# Minibinder mutations against a Sordariomycetes PH domain-containing protein

The starting design is a 77-residue minibinder modelled against a helical face of a PH domain-containing protein from Sordariomycetes.

Target sequence: MMKPLYNAFIRTHHITSRKKVQRLRHAAQVLQVDFVMLRFGGAPGLMYVESQSEEAVAEWVAAVHSLRYKDYRCLRKPSPVQAAEFGAQADANIAVERLGDGFHEIYSVAEFGKQIDLRGLRDWWQKAMGYKSE

Starting design: QPSEEEDLREDMDFLQLLLRRVQRTGSSSALDLYLRNNPNVRPLLAAMIAGGGAAAAYRYASDDDDDDDDDRRRRHQ

This is the structural model for those sequences.
């Protein structure tokens, strides 16, 4: 069963307000967003959102924007996911290592990038971060 | 206090987002869930409803539990 997915990627200067993170967690619940991860701590602040509903992704992104994080930029606007495909063996390993649906705090850029990579989005991510040319 | 004012603004911005969702879809389910989890914002929502606009759509959508569309006048006043 291949359901379409939509995602977005946001960078801020930092993410250090527990109150704002809790507001975003509540937003993901009421908007029925499938997956959020954010990198909590000093620069850079990073957030990734994914849902089968493009509207849910767009509305969650709007919720982030309304919190007025310093240096907010939506580096990848809500759009369909076009991930690299993996082989059957790699698919089993990915399922074990990849974070499942829900709302996740991550504490390093490396771990955040690993989770993006496990979703087949390494090229997309590297371009968004400026590590690689568009 | 500045932090209380910022908290109030953030509550209002998110409630506005949810109220516009009610207006667009005719469903108050997301807003109702948010209010259940955050009862301290109910007085703010009441004040926003008194101000009209998108909040008026919520009043119509929530007046009849089965109906989540405009009209609605529920059972009675």
């Amino acid at each position: 069963m291949m359901k379409p997915l939509y995602n977005a990627f946001i960078r801020t200067h930092h993410i250090t307000s527990r109150k704002k993170v809790q507001r975003l967690r509540h937003a993901a619940q009421v908007l029925q967003v499938d997956f959020v991860m954010l990198r909590f701590g000093g620069a850079p602040g990073l957030m990734y959102v994914e849902s089968q509903s493009e509207e849910a992704v767009a509305e969650w992104v709007a919720a982030v924007h309304s919190l007025r994080y310093k240096d907010y930029r939506c580096l990848r606007k809500p759009s369909p996911v076009q991930a690299a495909e993996f082989g059957a063996q790699a698919d089993a390993n990915i399922a074990v290592e990849r974070l499942g649906d829900g709302f996740h705090e991550i504490y390093s850029v490396a771990e955040f990038g690993k989770q993006i990579d496990l979703r087949g989005l390494r090229d997309w991510w590297q371009k968004a971060m400026g590590y690689k040319s568009e | 206090q500045p932090s209380e004012e910022e908290d109030l603004r953030e509550d209002m911005d998110f409630l506005q987002l949810l109220l516009r969702r009610v207006q667009r879809t005719g469903s108050s389910s997301a807003l109702d869930l948010y209010l259940r989890n955050n009862p301290n914002v109910r007085p703010l929502l009441a004040a926003m409803i008194a101000g009209g606009g998108a909040a008026a759509a919520y009043r119509y959508a929530s007046d009849d539990d089965d109906d989540d569309d405009d009209d609605r006048r529920r059972r009675h006043q």

The binder's first helix makes most of the contacts. Its acidic D7, E10 and D11 meet the target's basic K19, K20 and R23, while its R21 and R24 reach the target's acidic E55 and E59. Between these charged ends, binder F14 and L17 lie on a nonpolar patch formed by target A27, V30, A62 and A63. The binder's second helix also rests on target V30.

All structures and binding outcomes here are computed, and none has been tested by experiment. Each design adds one mutation to the parent, meaning the best design up to that point.

## 1. D13N

Binder D13, in the first helix, rests against target S66. In the D13N variant, the predicted interaction with the target is weakened, and no reliable pose emerges. Asparagine keeps the size but drops the negative charge, which may be useful with target R68 nearby.

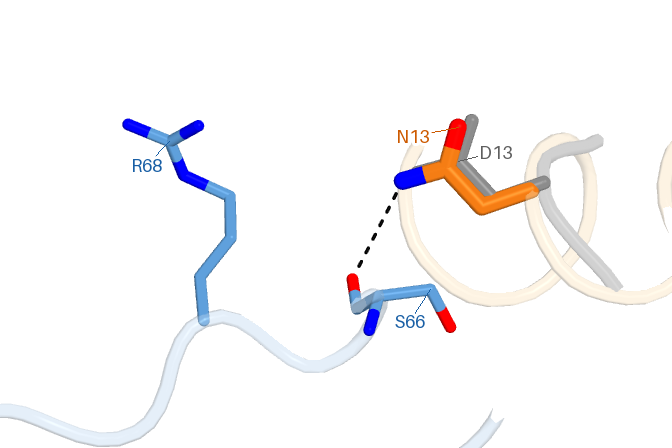
D13N beside target S66 and R68, with the old side chain in gray, the new one in orange and target residues in blue. Throughout, dashed lines are the polar contacts of just the one model drawn; the text goes by what most predictions agree on, which may be fewer bonds.

## 2. E6Q

Binder E6, early in the first helix, only grazes target K20. With E6Q, predicted affinity falls below the parent's, and the binder's placement becomes uncertain. So faint a contact explains little, though removing an acid could reduce attraction to this basic region.

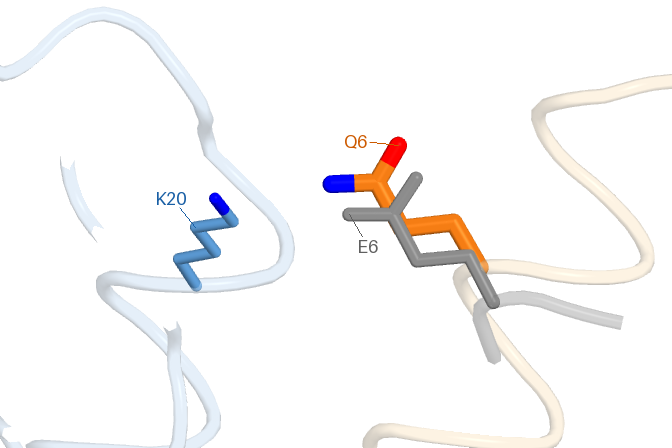
E6Q with target K20.

## 3. Y34F

Binder Y34, in the second helix, lies against target V30. With Y34F in place, the target is predicted to be engaged better than by the parent, so this design becomes the new parent.

F34 keeps the V30 contact and binder L18 now reaches V30 too, while binder E10 loses its salt bridge to target K20. Removing the hydroxyl may let the nonpolar side chains settle more closely around the valine.

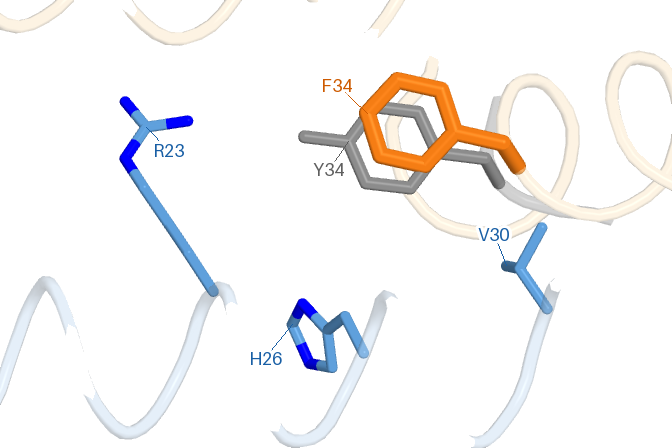
Y34F with target R23, H26 and V30.

## 4. L33F

Binder L33 also meets target V30 from the second helix. L33F is predicted to be strongly unfavorable for binding, and the model cannot place the binder with confidence. The rigid ring is probably too bulky for a spot that leucine shares with several neighbors.

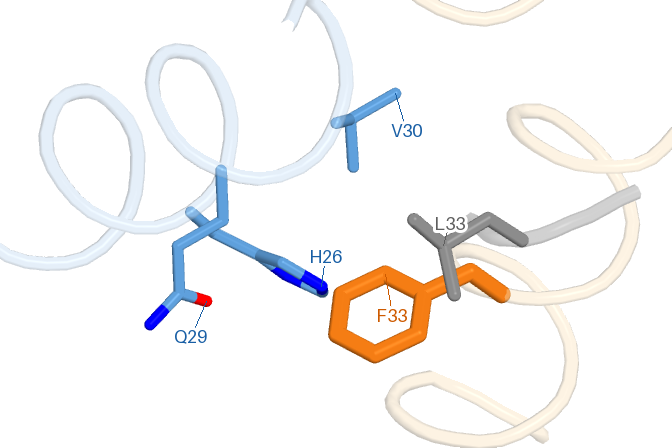
L33F with target H26, Q29 and V30.

## 5. R21M

Binder R21, in the first helix, lies against target E59 and forms a salt bridge with it. In the R21M variant, the modelled interaction is greatly weakened, with no dependable pose. Methionine is long and flexible like arginine but uncharged, which suggests that reach alone is not enough.

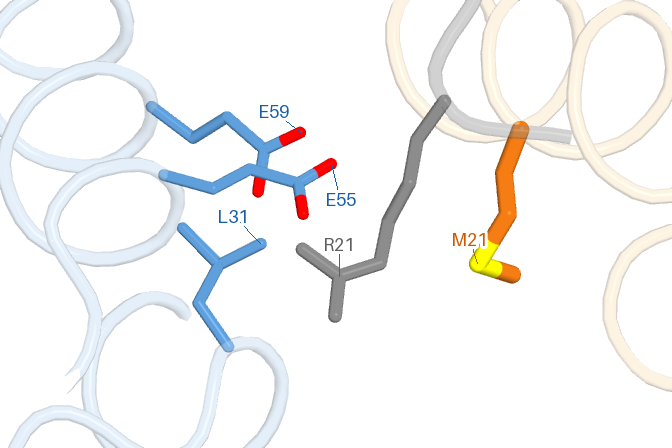
R21M laid onto the parent's pose, with target L31, E55 and E59.

## 6. N38S

Binder N38, in the loop after the second helix, only brushes target H26 in the parent. Predicted affinity declines with N38S. Serine still brushes H26, but binder L18 loses its contact with target V30. The shorter side chain may subtly shift how the helices sit, although the local contacts do not show why.

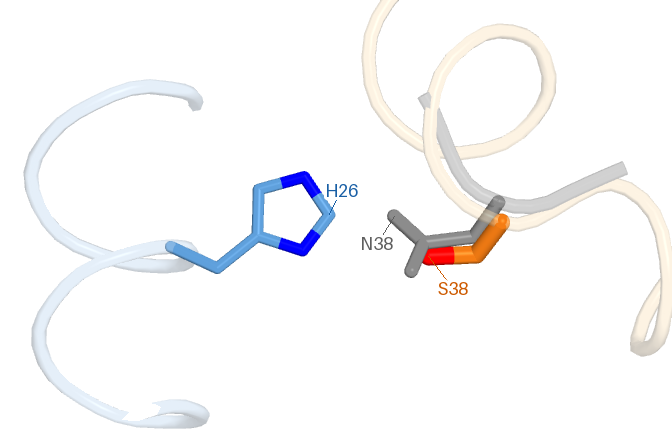
N38S with target H26.

## 7. R21W

This mutation puts tryptophan in place of the binder arginine that pairs with target E59. With R21W in place, predicted engagement is far worse than the parent's, and the pose is unresolved. A broad aromatic surface apparently cannot make up for the lost charge pair.

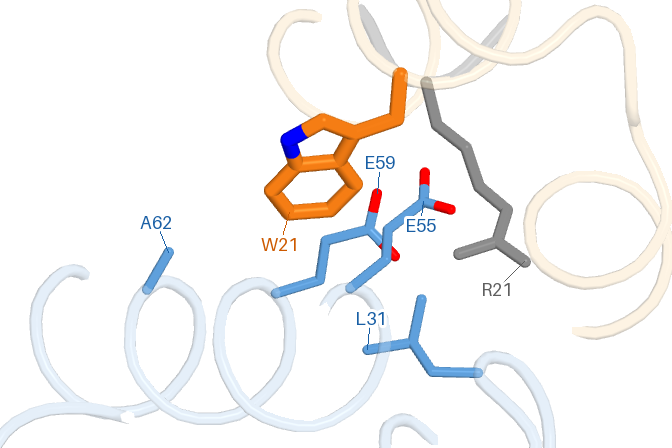
R21W laid onto the parent's pose, with target L31, E55, E59 and A62.

## 8. F34W

Binder F34, carried forward from design 3, sits against target V30. F34W is predicted to be very unfavorable for binding and gives no trustworthy pose. Both tyrosine and tryptophan add size and a polar group to phenylalanine, and both fare worse, so this site seems to prefer a compact, nonpolar ring.

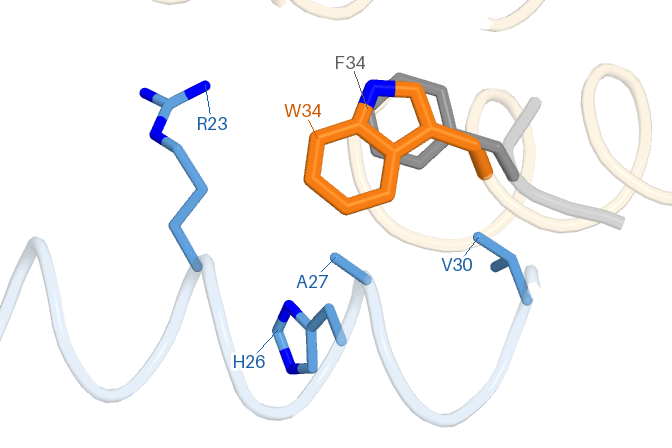
F34W with target R23, H26, A27 and V30.

## 9. E10R

Binder E10, in the first helix, touches target R23 and L67 and forms a salt bridge with R23. In the E10R variant, the predicted interaction is much weaker, and no clear binding arrangement is found. Reversing the charge likely turns attraction into repulsion beside target K19, K20 and R23.

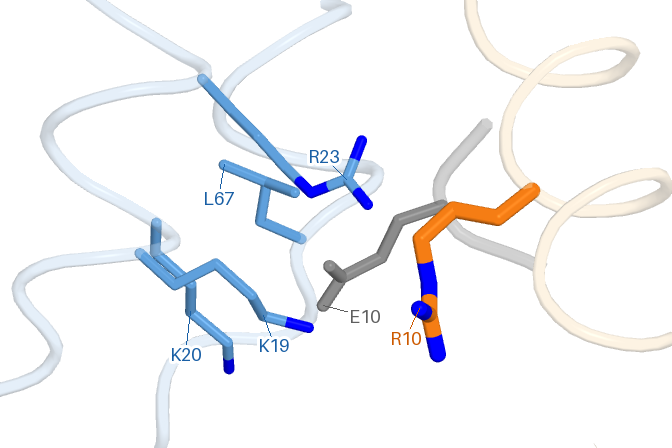
E10R laid onto the parent's pose, with target K19, K20, R23 and L67.

## 10. L18F

Binder L18, in the first helix, touches target V30 in the parent. Predicted affinity drops sharply with L18F, and the binder has no well-defined position. As at position 33, a ring in place of leucine probably crowds the cluster around V30.

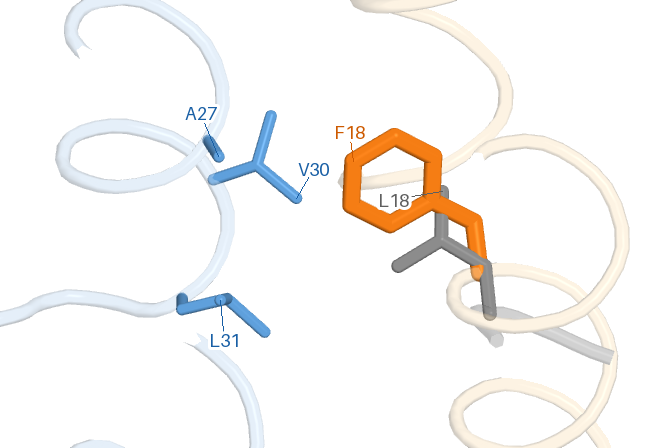
L18F with target A27, V30 and L31.

## 11. E10K

Lysine replaces the binder glutamate that bridges to target R23 and touches L67. With E10K in place, the target is predicted to be engaged far less well, without a credible pose. The slimmer lysine suffers as arginine does, pointing to the charge reversal as the likely cause.

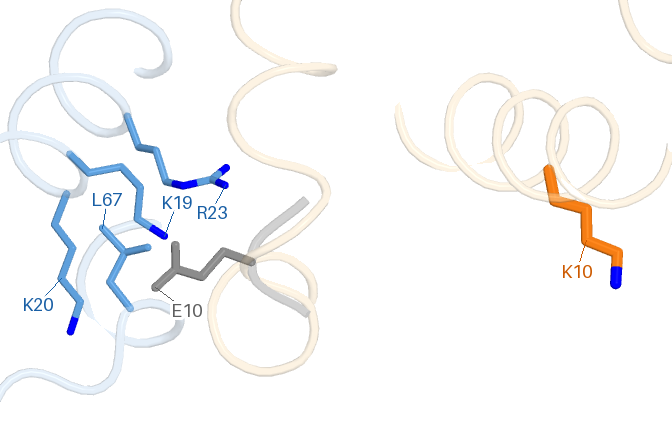
E10K laid onto the parent's pose, with target K19, K20, R23 and L67.

## 12. D11E

Binder D11, in the first helix, also forms a salt bridge with target R23. D11E is predicted to be highly unfavorable for binding, leaving the pose in doubt. The charge is unchanged, so geometry is the likely problem: an extra methylene may push the carboxylate out of position around an arginine shared with binder D7 and E10.

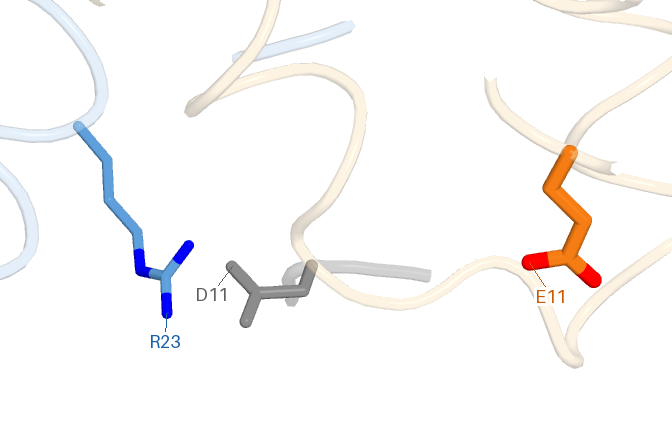
D11E laid onto the parent's pose, with target R23.

## 13. R21E

Here glutamate replaces binder R21, the salt-bridge partner of target E59. In the R21E variant, the computed interaction is severely weakened, and no convincing pose remains. Besides removing the bridge, the mutation points an acid toward target E55 and E59, which should repel it.

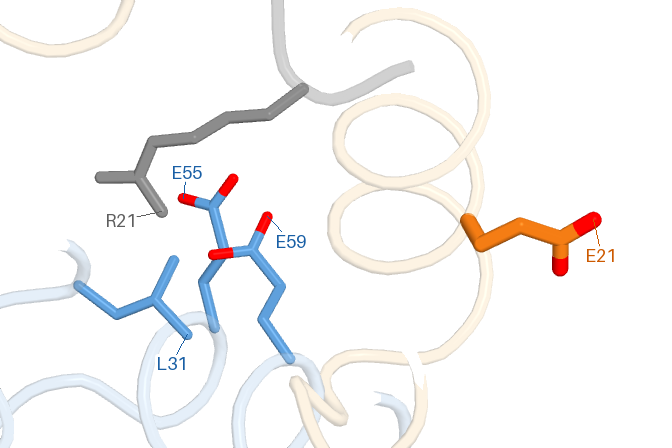
R21E laid onto the parent's pose, with target L31, E55 and E59.

## 14. R9T

Binder R9, in the first helix, donates a hydrogen bond to the backbone of target S66 and lies against target R68, despite their like charges. Predicted affinity falls steeply with R9T, and the binder cannot be placed reliably. Threonine removes the like-charge pairing, but it is probably too short to keep those contacts and is also a poorer helix former.

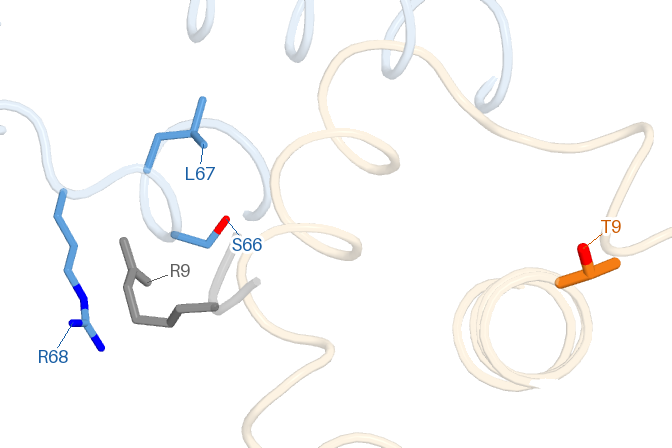
R9T laid onto the parent's pose, with target S66, L67 and R68.

## 15. R21H

Histidine takes the place of the binder arginine that reaches target E59. With R21H in place, modelled engagement is much poorer than the parent's, and the pose is uncertain. Histidine is shorter and mostly uncharged at neutral pH, so it is unlikely to sustain the salt bridge.

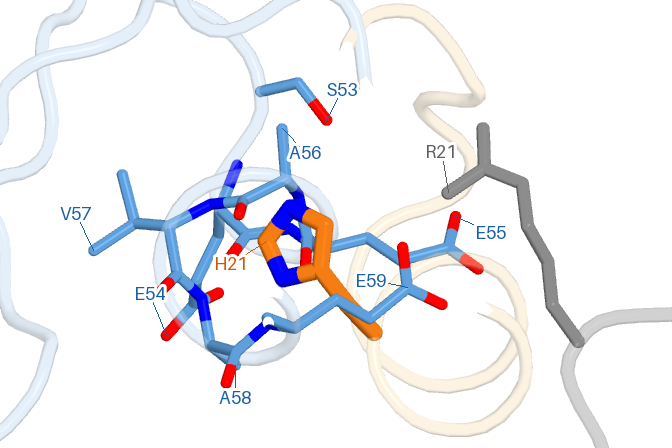
R21H laid onto the parent's pose, with the target stretch from S53 to E59.

## 16. R21F

This design swaps binder R21, with its bridge to target E59, for phenylalanine. R21F is predicted to be strongly unfavorable for binding and yields no settled pose. Methionine, tryptophan, glutamate, histidine and phenylalanine all lack a dependable positive charge, the simplest explanation for their shared outcome.

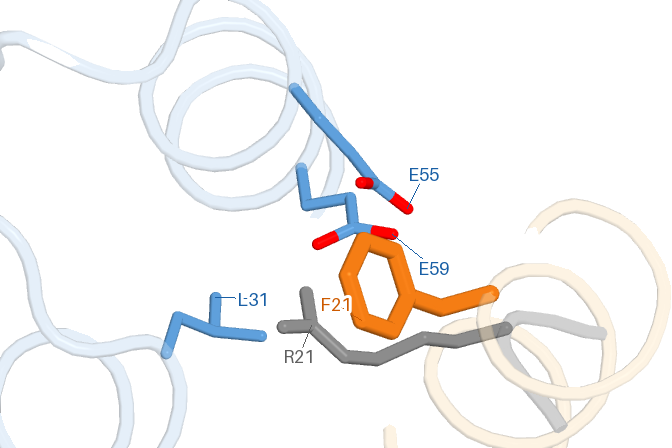
R21F laid onto the parent's pose, with target L31, E55 and E59.

## 17. D13H

Histidine replaces binder D13, which rests on target S66. In the D13H variant, the predicted interaction is greatly weakened, with no reliable placement. Like asparagine, histidine removes the negative charge near target R68, and its added bulk may explain the larger setback.

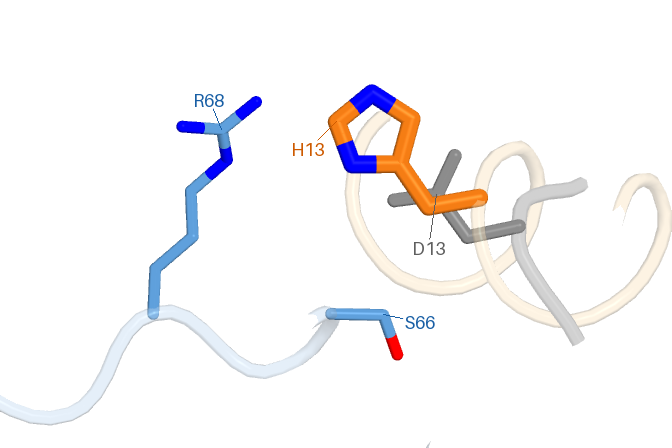
D13H with target S66 and R68.

## 18. L17I

Binder L17, in the first helix, lies against target E59, A62 and A63 in the parent. Predicted affinity rises greatly with L17I, and the mutation is kept.

I17 touches the same target residues, while binder R21 gains a hydrogen bond to the backbone of target L31. Isoleucine branches closer to the backbone than leucine does. That shape may fit the shallow alanine surface better and seat the helix so that R21 can make the added bond.

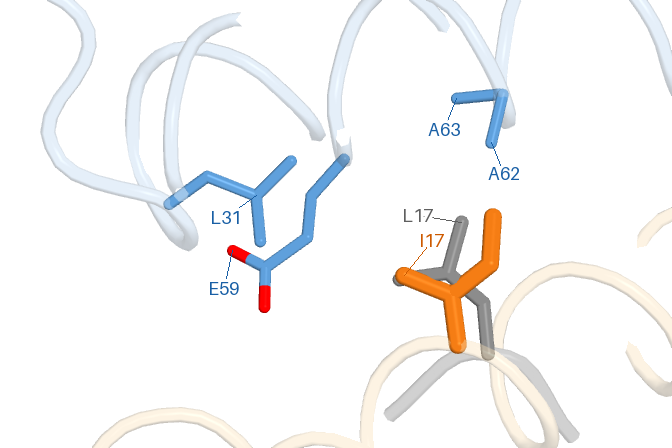
L17I with target L31, E59, A62 and A63.

## The final design and what the target wants

The best design carries Y34F and L17I. It is predicted to bind far better than the starting design, with a confidently modelled interface.

Final design: QPSEEEDLREDMDFLQILLRRVQRTGSSSALDLFLRNNPNVRPLLAAMIAGGGAAAAYRYASDDDDDDDDDRRRRHQ

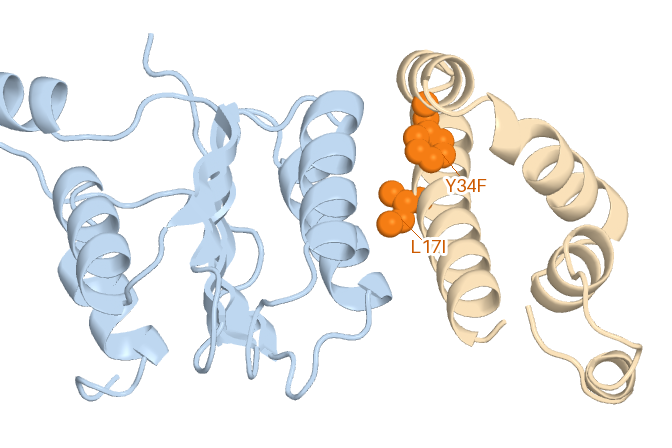
The whole final complex, with the target in pale blue, the binder in pale orange and the side chains that differ from the start as orange spheres.

The predictions favor a closely fitted nonpolar center. Binder F14, untested here, spans target A27, V30, L31 and A63, and isoleucine at 17 covers A62 and A63. Around target V30, leucine is preferred at binder positions 18 and 33 and phenylalanine at 34, while bulkier rings at these positions fare badly. At the rim, asparagine at 38, hydrogen-bonded to target H26 in the final model, is preferred to serine.

On either side, the predictions favor complementary charge. The target's basic K19, K20 and R23 call for acids at binder positions 6, 7, 10 and 11, with the short aspartate at 11. The target's acidic E55 and E59 are met by binder arginines at 21 and 24, although 24, like 7, is not varied here. Near target S66 and R68, the binder does best with arginine at 9 and aspartate at 13.

The changes to avoid, by these predictions, are removing or reversing those charges and adding bulk around target V30. The predicted gains come from small adjustments to side chains in the nonpolar center.